# Tuning an antibody against a fungal sulfur carrier protein

The starting design was an antibody Fv modelled against the molybdopterin synthase sulfur carrier subunit from Agaricomycetes. Its light chain (LC) lay across a largely hydrophobic patch, while its heavy chain (HC) reached toward nearby acidic residues. Every structure and effect described here was computed, not measured.

Target sequence: MSITPQHTTEITVLYFAGASTATGLSSQQIQLPAPPSEPFKLSQLSALLVSLHPATNISKVLETSQWSVDAEMVDDPNAVVLKGGEEVAIIPPVSGG

Starting design: VH: QVQLQESGPGLVKPSETLSLTCTVSGFSLSSRRIHWVRQAPGKGLEWLGVIRKSGKTNYNTPFTSRLTISVDTSKNQFSLKLSSVTAADTAVYYCARPATRDSDHWGQGTLVTVSS VL: EIVLTQSPDFQSVTPKEKVTITCRASQSVRVMLHWYQQKPDQSPKLLIKHAIFLMSGIPSRFSGSGSGTDFTLTINSLEAEDAATYYCQQSFGLSWTFGQGTKLEIK

Predicted starting complex, target first:
């Protein structure tokens, strides 16, 4: 549902392994801040997630995790603009290798 | 609602260039990748390559000398050209966009036959 | 290149039985492993993304498990409509790769 006069800027975040343990969630719908002059970049999502989960160690998990957007790995989070409707996964490392 | 539609000739002669177009509707190309995949009759799925909105491409290694993938963002169209085709290039060709939370999106596929 | 190897290549199955298909990756793909179903003359259809997330509209008899290099697709009680070829696909690398496929037929 959009709120007049603004566009919907909601994304879905998927949590795996340590990220799921830290947050107690497997997924979460998140409203992005609607900055008036600048697009919201994936690189900004870490701070938003920490603010949404303040009593957890999510910040430590995010430091060692990679991102995927719509099932594709991201090389540079600064090069990715989130416009709403994306599915962002936090991809922690697996043991071994 | 997202839709992808492949189009192109059904028959191509050996040694010529196979050209296909994928027309996309229902989303902006500005933040998404489009992949090309093919499937020879009775065979498995073979990834050909991907293109980003910037025009940057990544091709499957066996195709790097023959394959060109391009985009026209003003028309929401992607193109595939495969040069110097042989009978081994006979396949159904698909364009696909990466999976989203709701669904994946593949075109219906278009059969290209390489024959004299 | 990340190689995906499925097992078995082919299986003939009695309805209502449990089916297990495996996919082994040549190197870790973390949870970037997806499962597709393909019926004759149709485009592949995504069943499970990120190893474990069932796509909307897919029956709950389908499930996925695994991470890293070893993944499993399970059909808990096979239905006749599940006769198809199944592929795993990874998106961890810059390139997609697909497993060679597992064809399921009904006895």
């Amino acid at each position: 549902m959009s709120i007049t006069p603004q566009h919907t800027t909601e994304i879905t975040v998927l949590y795996f392994a340590g990220a799921s343990t830290a947050t107690g969630l497997s997924s979460q719908q998140i409203q992005l801040p609607a900055p008036p002059s600048e697009p919201f970049k994936l690189s900004q999502l870490s701070a938003l997630l920490v603010s949404l989960h303040p009593a957890t160690n999510i910040s430590k998990v995010l430091e060692t995790s990679q991102w995927s957007v719509d099932a594709e790995m991201v090389d540079d989070p600064n090069a990715v603009v989130l416009k709403g409707g994306e599915e962002v996964a936090i991809i922690p490392p697996v043991s071994g290798g | 609602q997202v839709q992808l539609q492949e189009s192109g000739p059904g028959l191509v002669k050996p040694s010529e260039t196979l050209s296909l177009t994928c027309t996309v509707s229902g989303f902006s190309l500005s933040s998404r990748r489009i992949h090309w995949v093919r499937q020879a009759p009775g065979k498995g799925l073979e990834w050909l390559g991907v293109i980003r909105k910037s025009g940057k491409t990544n091709y499957n290694t066996p195709f790097t000398s023959r394959l060109t993938i391009s985009v026209d963002t003003s028309k929401n169209q992607f193109s595939l050209k495969l040069s110097s085709v042989t009978a081994a290039d006979t396949a159904v060709y698909y364009c696909a966009r990466p999976a989203t939370r709701d669904s994946d999106h593949w075109g219906q596929g278009t059969l290209v036959t390489v024959s004299s | 290149e990340i190689v995906l190897t499925q097992s078995p290549d082919f299986q003939s199955v009695t309805p209502k039985e449990k089916v297990t298909i495996t996919c082994r990756a040549s190197q870790s793909v973390r949870v970037m492993l997806h499962w597709y179903q393909q019926k004759p003359d149709q485009s592949p259809k995504l069943l499970i993304k990120h190893a474990i997330f069932l796509m909307s509209g897919i029956p709950s008899r389908f499930s996925g498990s695994g991470s890293g290099t070893d993944f499993t697709l399970t059909i808990n009680s096979l239905e006749a409509e599940d006769a198809a070829t199944y592929y795993c696909q990874q998106s961890f690398g810059l390139s997609w790769t697909f497993g060679q496929g597992t064809k399921l037929e009904i006895k």

Binder residues carry an HC or LC label, and numbering runs sequentially along each chain instead of following an antibody scheme.

LC Val31, Met32, His50, Ile52 and Phe53 together covered a surface that included target Leu14, Phe16, Met73 and Ile91. Target Glu72 formed a salt bridge with HC Arg33 and hydrogen bonds with HC His35 and LC Trp96. Target Glu87 met HC Arg101 and LC Lys49.

## Step 1: LC Phe92→His + LC Leu94→Phe

In CDR-L3, LC Phe92 rested on target Met73, and LC Leu94 grazed target Asp75. The variant was predicted to perform worse than the starting design and was dropped.

The histidine still met Met73, and the new phenylalanine lay against Asp75. A polar ring beside methionine and a greasy ring beside a carboxylate are both plausible mismatches, but their effects were not separated.

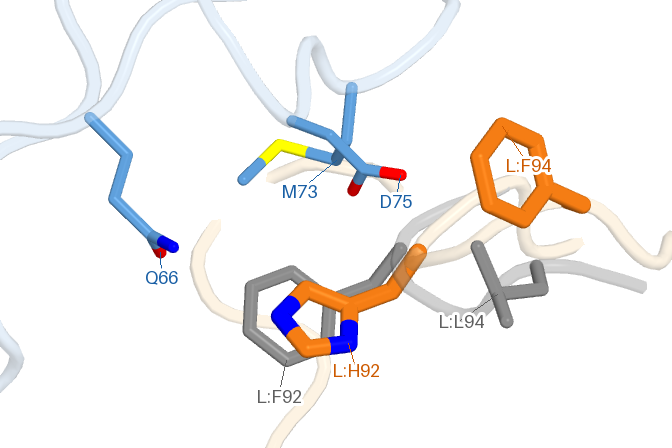
LC Phe92→His + LC Leu94→Phe near target Gln66, Met73 and Asp75, with old side chains gray, new ones orange and target residues blue. Dashes in these pictures mark polar contacts in a single prediction; the text goes by what most predictions agree on, which may be fewer bonds.

## Step 2: HC Ile34→Leu + HC Pro98→Leu

HC Ile34 in CDR-H1 had no stable target contact, while HC Pro98 in CDR-H3 leaned on target Glu72. According to the structural model, the pair increased binding, and it became the best design so far.

Neither leucine touched the target consistently. However, HC Arg33 gained contact with target Asp70, including a backbone hydrogen bond, and HC Arg101 reached target Gly85. HC His35 lost its bond to Glu72, and LC Arg30 lost some packing. The benefit may have come from repositioned loops.

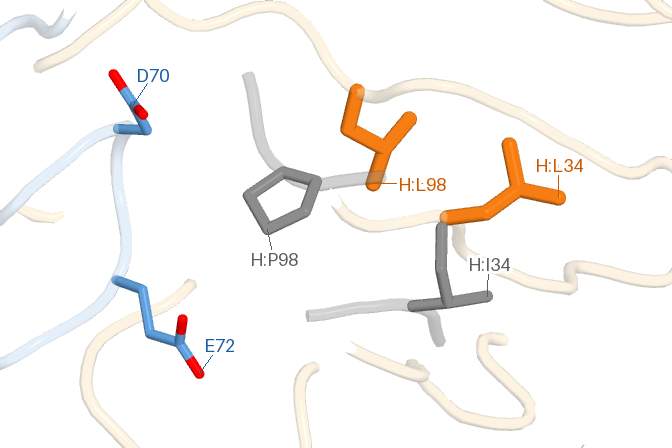
HC Ile34→Leu + HC Pro98→Leu with target Asp70 and Glu72.

## Step 3: HC Arg33→Asn

Consider shortening HC Arg33, the CDR-H1 residue that now held both target Asp70 and Glu72. Relative to the best design so far, predicted affinity was lowered, so arginine stayed.

Asparagine hydrogen-bonded to Glu72 but gave up the salt bridge and Asp70. New contacts from HC Arg52 and Lys53 apparently could not make up for the missing reach and charge.

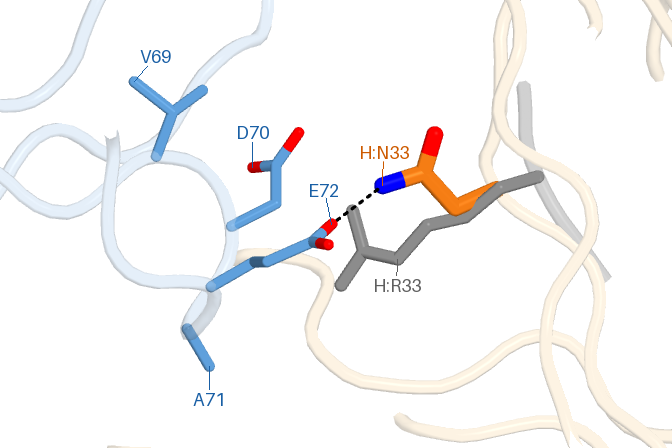
HC Arg33→Asn beside target Val69, Asp70, Ala71 and Glu72.

## Step 4: HC Arg101→Tyr

HC Arg101 in CDR-H3 hydrogen-bonded to target Thr12 and lay along target Gly85 and Glu87. After its replacement with tyrosine, computed affinity was much lower, and the change was discarded.

The ring covered target Gly85, Glu86 and Glu87 but made no bond to Thr12. A flexible, positively charged hydrogen-bond donor probably suits this acidic edge better.

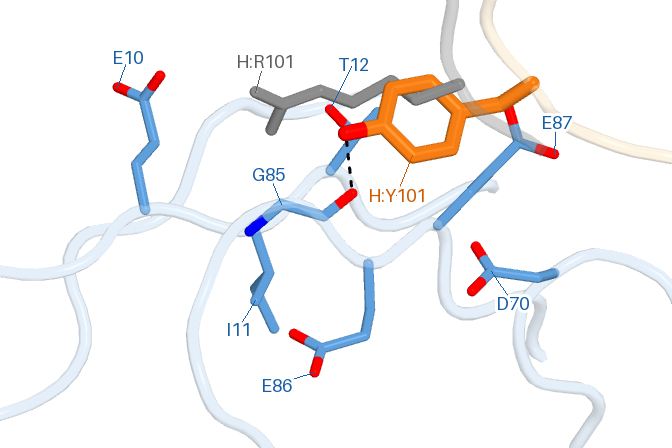
HC Arg101→Tyr among target Thr12, Gly85, Glu86 and Glu87.

## Step 5: LC Met32→Trp

LC Met32 in CDR-L1 nestled among target Ser68, Ala71, Met73 and Ile91. The tryptophan variant brought a large loss in predicted affinity and was set aside.

The model could not place this binder reliably, so its contacts are unknown. A rigid double ring may simply not fit where methionine can bend.

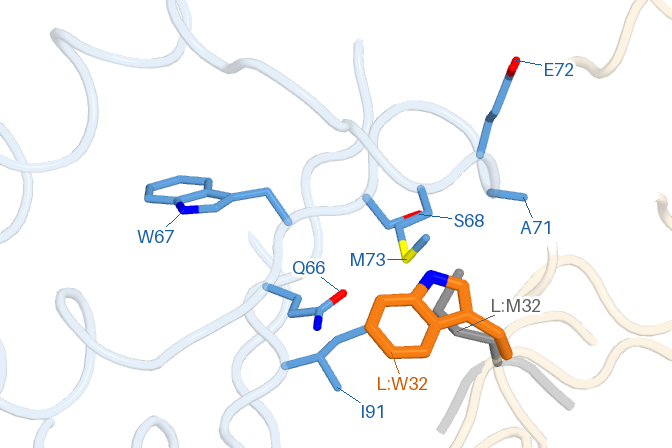
LC Met32→Trp with target Ser68, Ala71, Met73 and Ile91.

## Step 6: LC Arg30→Lys + LC Lys49→Gly

LC Arg30 in CDR-L1 touched target Ile91 and hydrogen-bonded to target Gln66 and the Pro92 backbone. LC Lys49, in the framework, formed a salt bridge with target Glu87. The pair seemed binding-neutral in the prediction and was not carried forward.

The new lysine kept Gln66 and Ile91 but lost the backbone bond, while glycine let go of Glu87. That salt bridge may be dispensable, unless the two replacements offset each other.

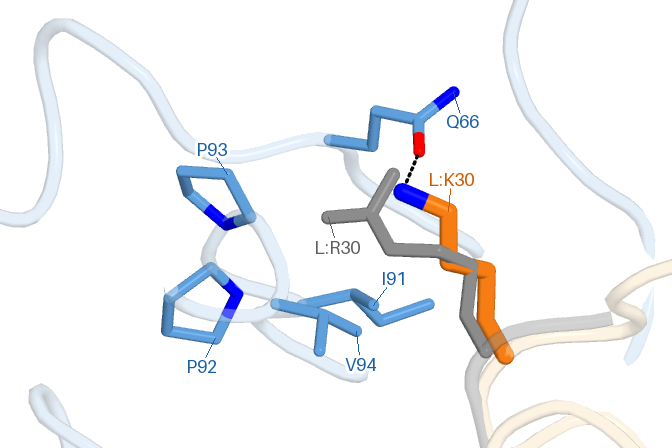
LC Arg30→Lys near target Gln66, Ile91 and Pro92.

## Step 7: HC Arg101→Gln + LC Trp96→Met

HC Arg101 spanned target Thr12, Gly85 and Glu87, and LC Trp96 in CDR-L3 pressed against target Ala71 and Glu72. In the model, this variant performed far worse than the best design so far and was rejected.

Glutamine kept the Thr12 bond and added one to the target Glu86 backbone, whereas methionine made no lasting contact. The lost charge, the lost aromatic packing or both could be responsible.

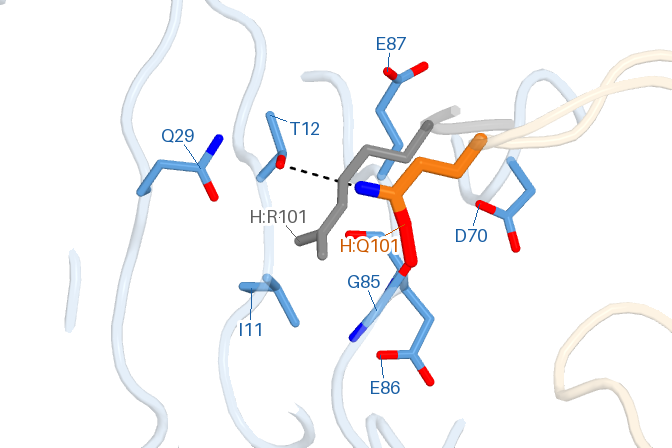
HC Arg101→Gln beside target Thr12, Gly85, Glu86 and Glu87.

## Step 8: LC Lys49→Tyr

This replacement put a ring in place of the framework lysine paired with target Glu87. The model indicated decreased binding, so lysine remained.

Tyrosine lay against Glu87 and hydrogen-bonded to it, while HC Arg101 slipped off target Gly85. Since glycine had been tolerated here in step 6, added bulk is a likelier cause than lost charge.

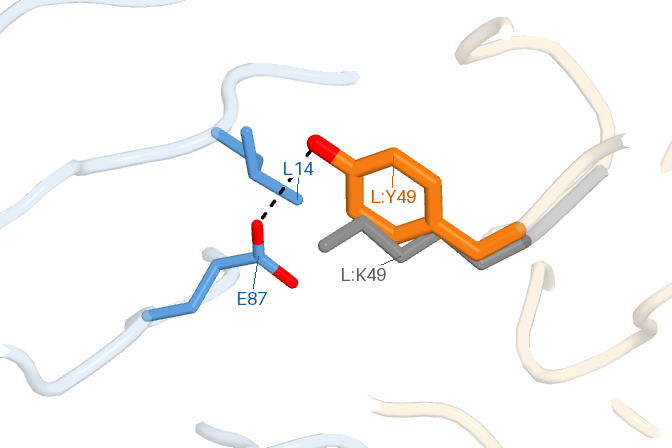
LC Lys49→Tyr with target Leu14 and Glu87.

## Step 9: HC Arg33→Gly + HC Thr100→Ser

Consider trimming both HC Arg33, which gripped target Asp70 and Glu72, and HC Thr100, which only brushed Asp70. Expected affinity was sharply lowered, and neither replacement was kept.

Neither new residue held on to the target. Losing the arginine probably contributed, given step 3, though the serine's share is unknown.

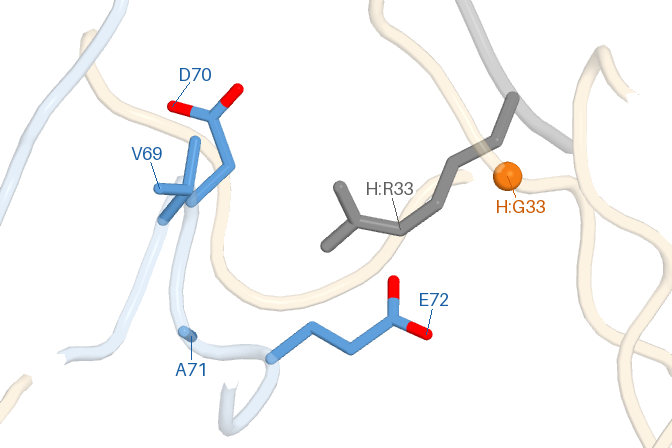
HC Arg33→Gly near target Val69, Asp70, Ala71 and Glu72.

## Step 10: LC Phe92→Pro

LC Phe92 supplied a hydrophobic contact with target Met73. With proline in its place, predicted affinity was far lower, so phenylalanine was retained.

No trustworthy arrangement of the complex emerged. Proline removes the aromatic ring and restricts the backbone, so it may have distorted CDR-L3 as well as uncovering Met73.

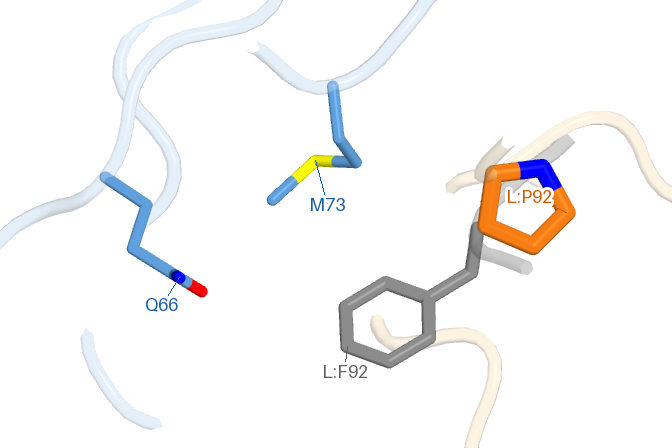
LC Phe92→Pro with target Gln66 and Met73.

## Step 11: LC Met55→Leu + LC Trp96→Arg

LC Met55 in CDR-L2 had no regular target partner, while LC Trp96 sat against target Ala71 and Glu72. The variant showed a large predicted affinity loss and was dropped.

Leucine stayed off the target, and arginine only skimmed Glu72 despite its opposite charge. Together with step 7, this suggests that the tryptophan's broad face mattered, although it was never replaced alone.

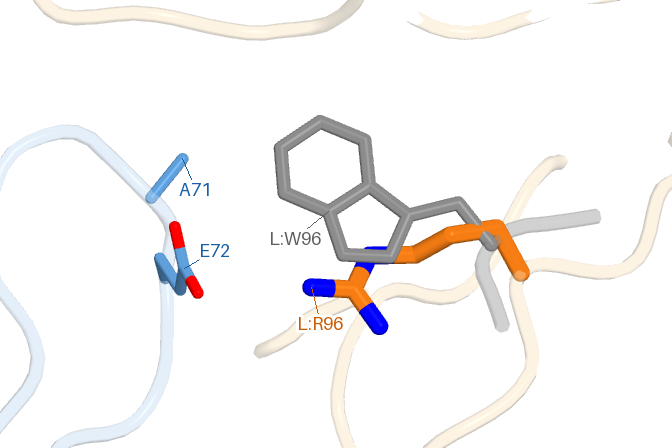
LC Trp96→Arg beside target Ala71 and Glu72.

## Step 12: HC Ala99→Gly

HC Ala99 in CDR-H3 made no consistent contact with the target. Removing its methyl group seemed to help modelled binding, and this became the best design so far.

Glycine came just within reach of target Asp70 and Ala71, while HC Arg33 and LC Trp96 each lost some packing. These contacts do not explain the gain, though glycine may have let the loop settle more comfortably.

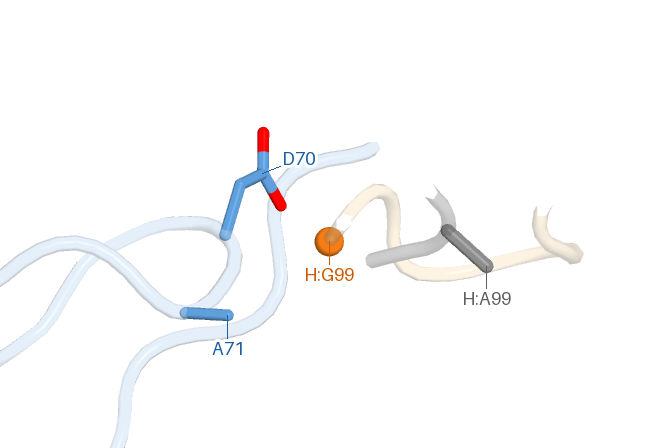
HC Ala99→Gly near target Asp70 and Ala71.

## Step 13: HC Ser103→Gly + LC Phe53→Met

HC Ser103 in CDR-H3 had no steady partner on the target, and LC Phe53 in CDR-L2 covered target Leu14, Phe16 and Ser26. The variant was predicted to outperform the best design so far, and both replacements were carried forward.

Glycine remained out of contact, and methionine kept Leu14 and Phe16. LC Arg30 traded a backbone hydrogen bond for packing against target Gln66 and Pro92, and LC Ser67 reached target Val94. Either replacement might have allowed a small shift in how the antibody sat.

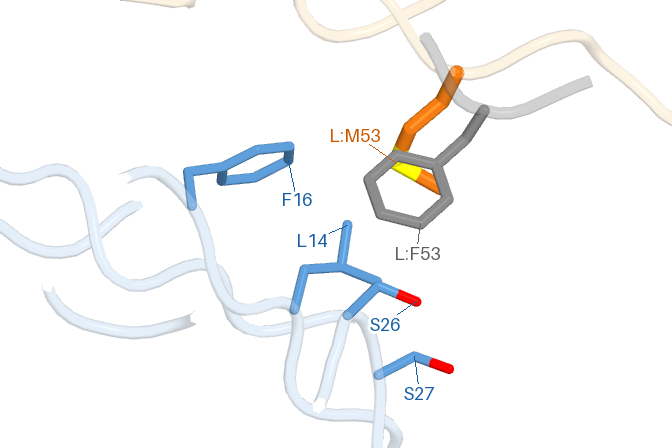
LC Phe53→Met with target Leu14, Phe16 and Ser26.

## Step 14: HC Arg101→Asp + LC His34→Leu

By now HC Arg101 had a salt bridge to target Glu10 alongside its bond to target Thr12. LC His34 in CDR-L1 lightly touched target Ala71. According to the model, the pair decreased binding, so it was not adopted.

Aspartate only grazed target Glu87, leucine had no stable contact, and LC Ser91 and Trp96 lost their hold on Ala71. Repulsion from the target's glutamates is plausible, but neutral tyrosine cost more in an earlier design, so charge is unlikely to be the whole story.

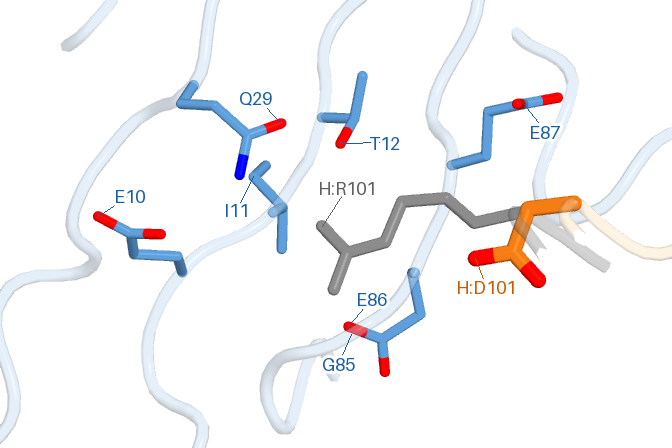
HC Arg101→Asp among target Glu10, Thr12 and Glu87.

## Step 15: HC Arg101→Asn + LC Ser91→Met

Consider replacing that same arginine, with its links to target Glu10 and Thr12, together with LC Ser91 in CDR-L3, which hydrogen-bonded to the target Ala71 backbone. Predicted affinity fell steeply, and both were left as they had been.

Asparagine bonded to the target Gly85 backbone but missed Glu10 and Thr12. Methionine touched Ala71 without the hydrogen bond, and LC Trp96 lost contact there. Missing polar interactions at either site could account for the drop.

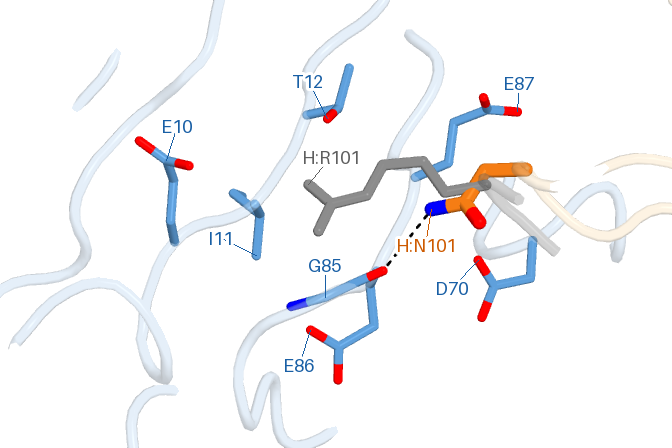
HC Arg101→Asn near target Glu10, Thr12, Gly85 and Glu87.

## The resulting design

The best design overall came from step 13 and carried HC Ile34→Leu + HC Pro98→Leu + HC Ala99→Gly + HC Ser103→Gly + LC Phe53→Met. It was predicted to bind far better than the start, with a confidently modelled interface.

Final design: VH: QVQLQESGPGLVKPSETLSLTCTVSGFSLSSRRLHWVRQAPGKGLEWLGVIRKSGKTNYNTPFTSRLTISVDTSKNQFSLKLSSVTAADTAVYYCARLGTRDGDHWGQGTLVTVSS VL: EIVLTQSPDFQSVTPKEKVTITCRASQSVRVMLHWYQQKPDQSPKLLIKHAIMLMSGIPSRFSGSGSGTDFTLTINSLEAEDAATYYCQQSFGLSWTFGQGTKLEIK

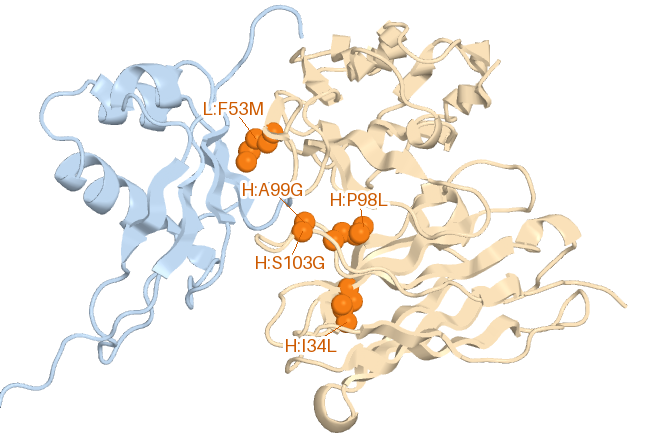
The whole final complex, with the target pale blue, the binder pale orange and side chains that differ from the start as orange spheres.

## What this target wants from a binder

The predictions favor long, positive side chains at two places: HC Arg33 against target Asp70 and Glu72, and HC Arg101 against target Glu10, Thr12 and Glu87. Every variant that replaced either fared worse.

On the light chain, they favor well-fitted hydrophobic residues: flexible LC Met32 between target Met73 and Ile91, aromatic LC Phe92 on Met73, and probably LC Trp96 over target Ala71 and Glu72. LC Val31, His50, Ile52 and Met53 surrounded target Phe16, while LC Arg30 and the small LC Ser91 supplied hydrogen bonds.

The predictions argue against bulky rings at LC 32 and 49, proline at LC 92, and giving up aromatic packing for a possible charge pair. They favor keeping the main contacts and adjusting the loops around them, since every gain included a CDR-H3 replacement whose new residue scarcely met the target, if at all.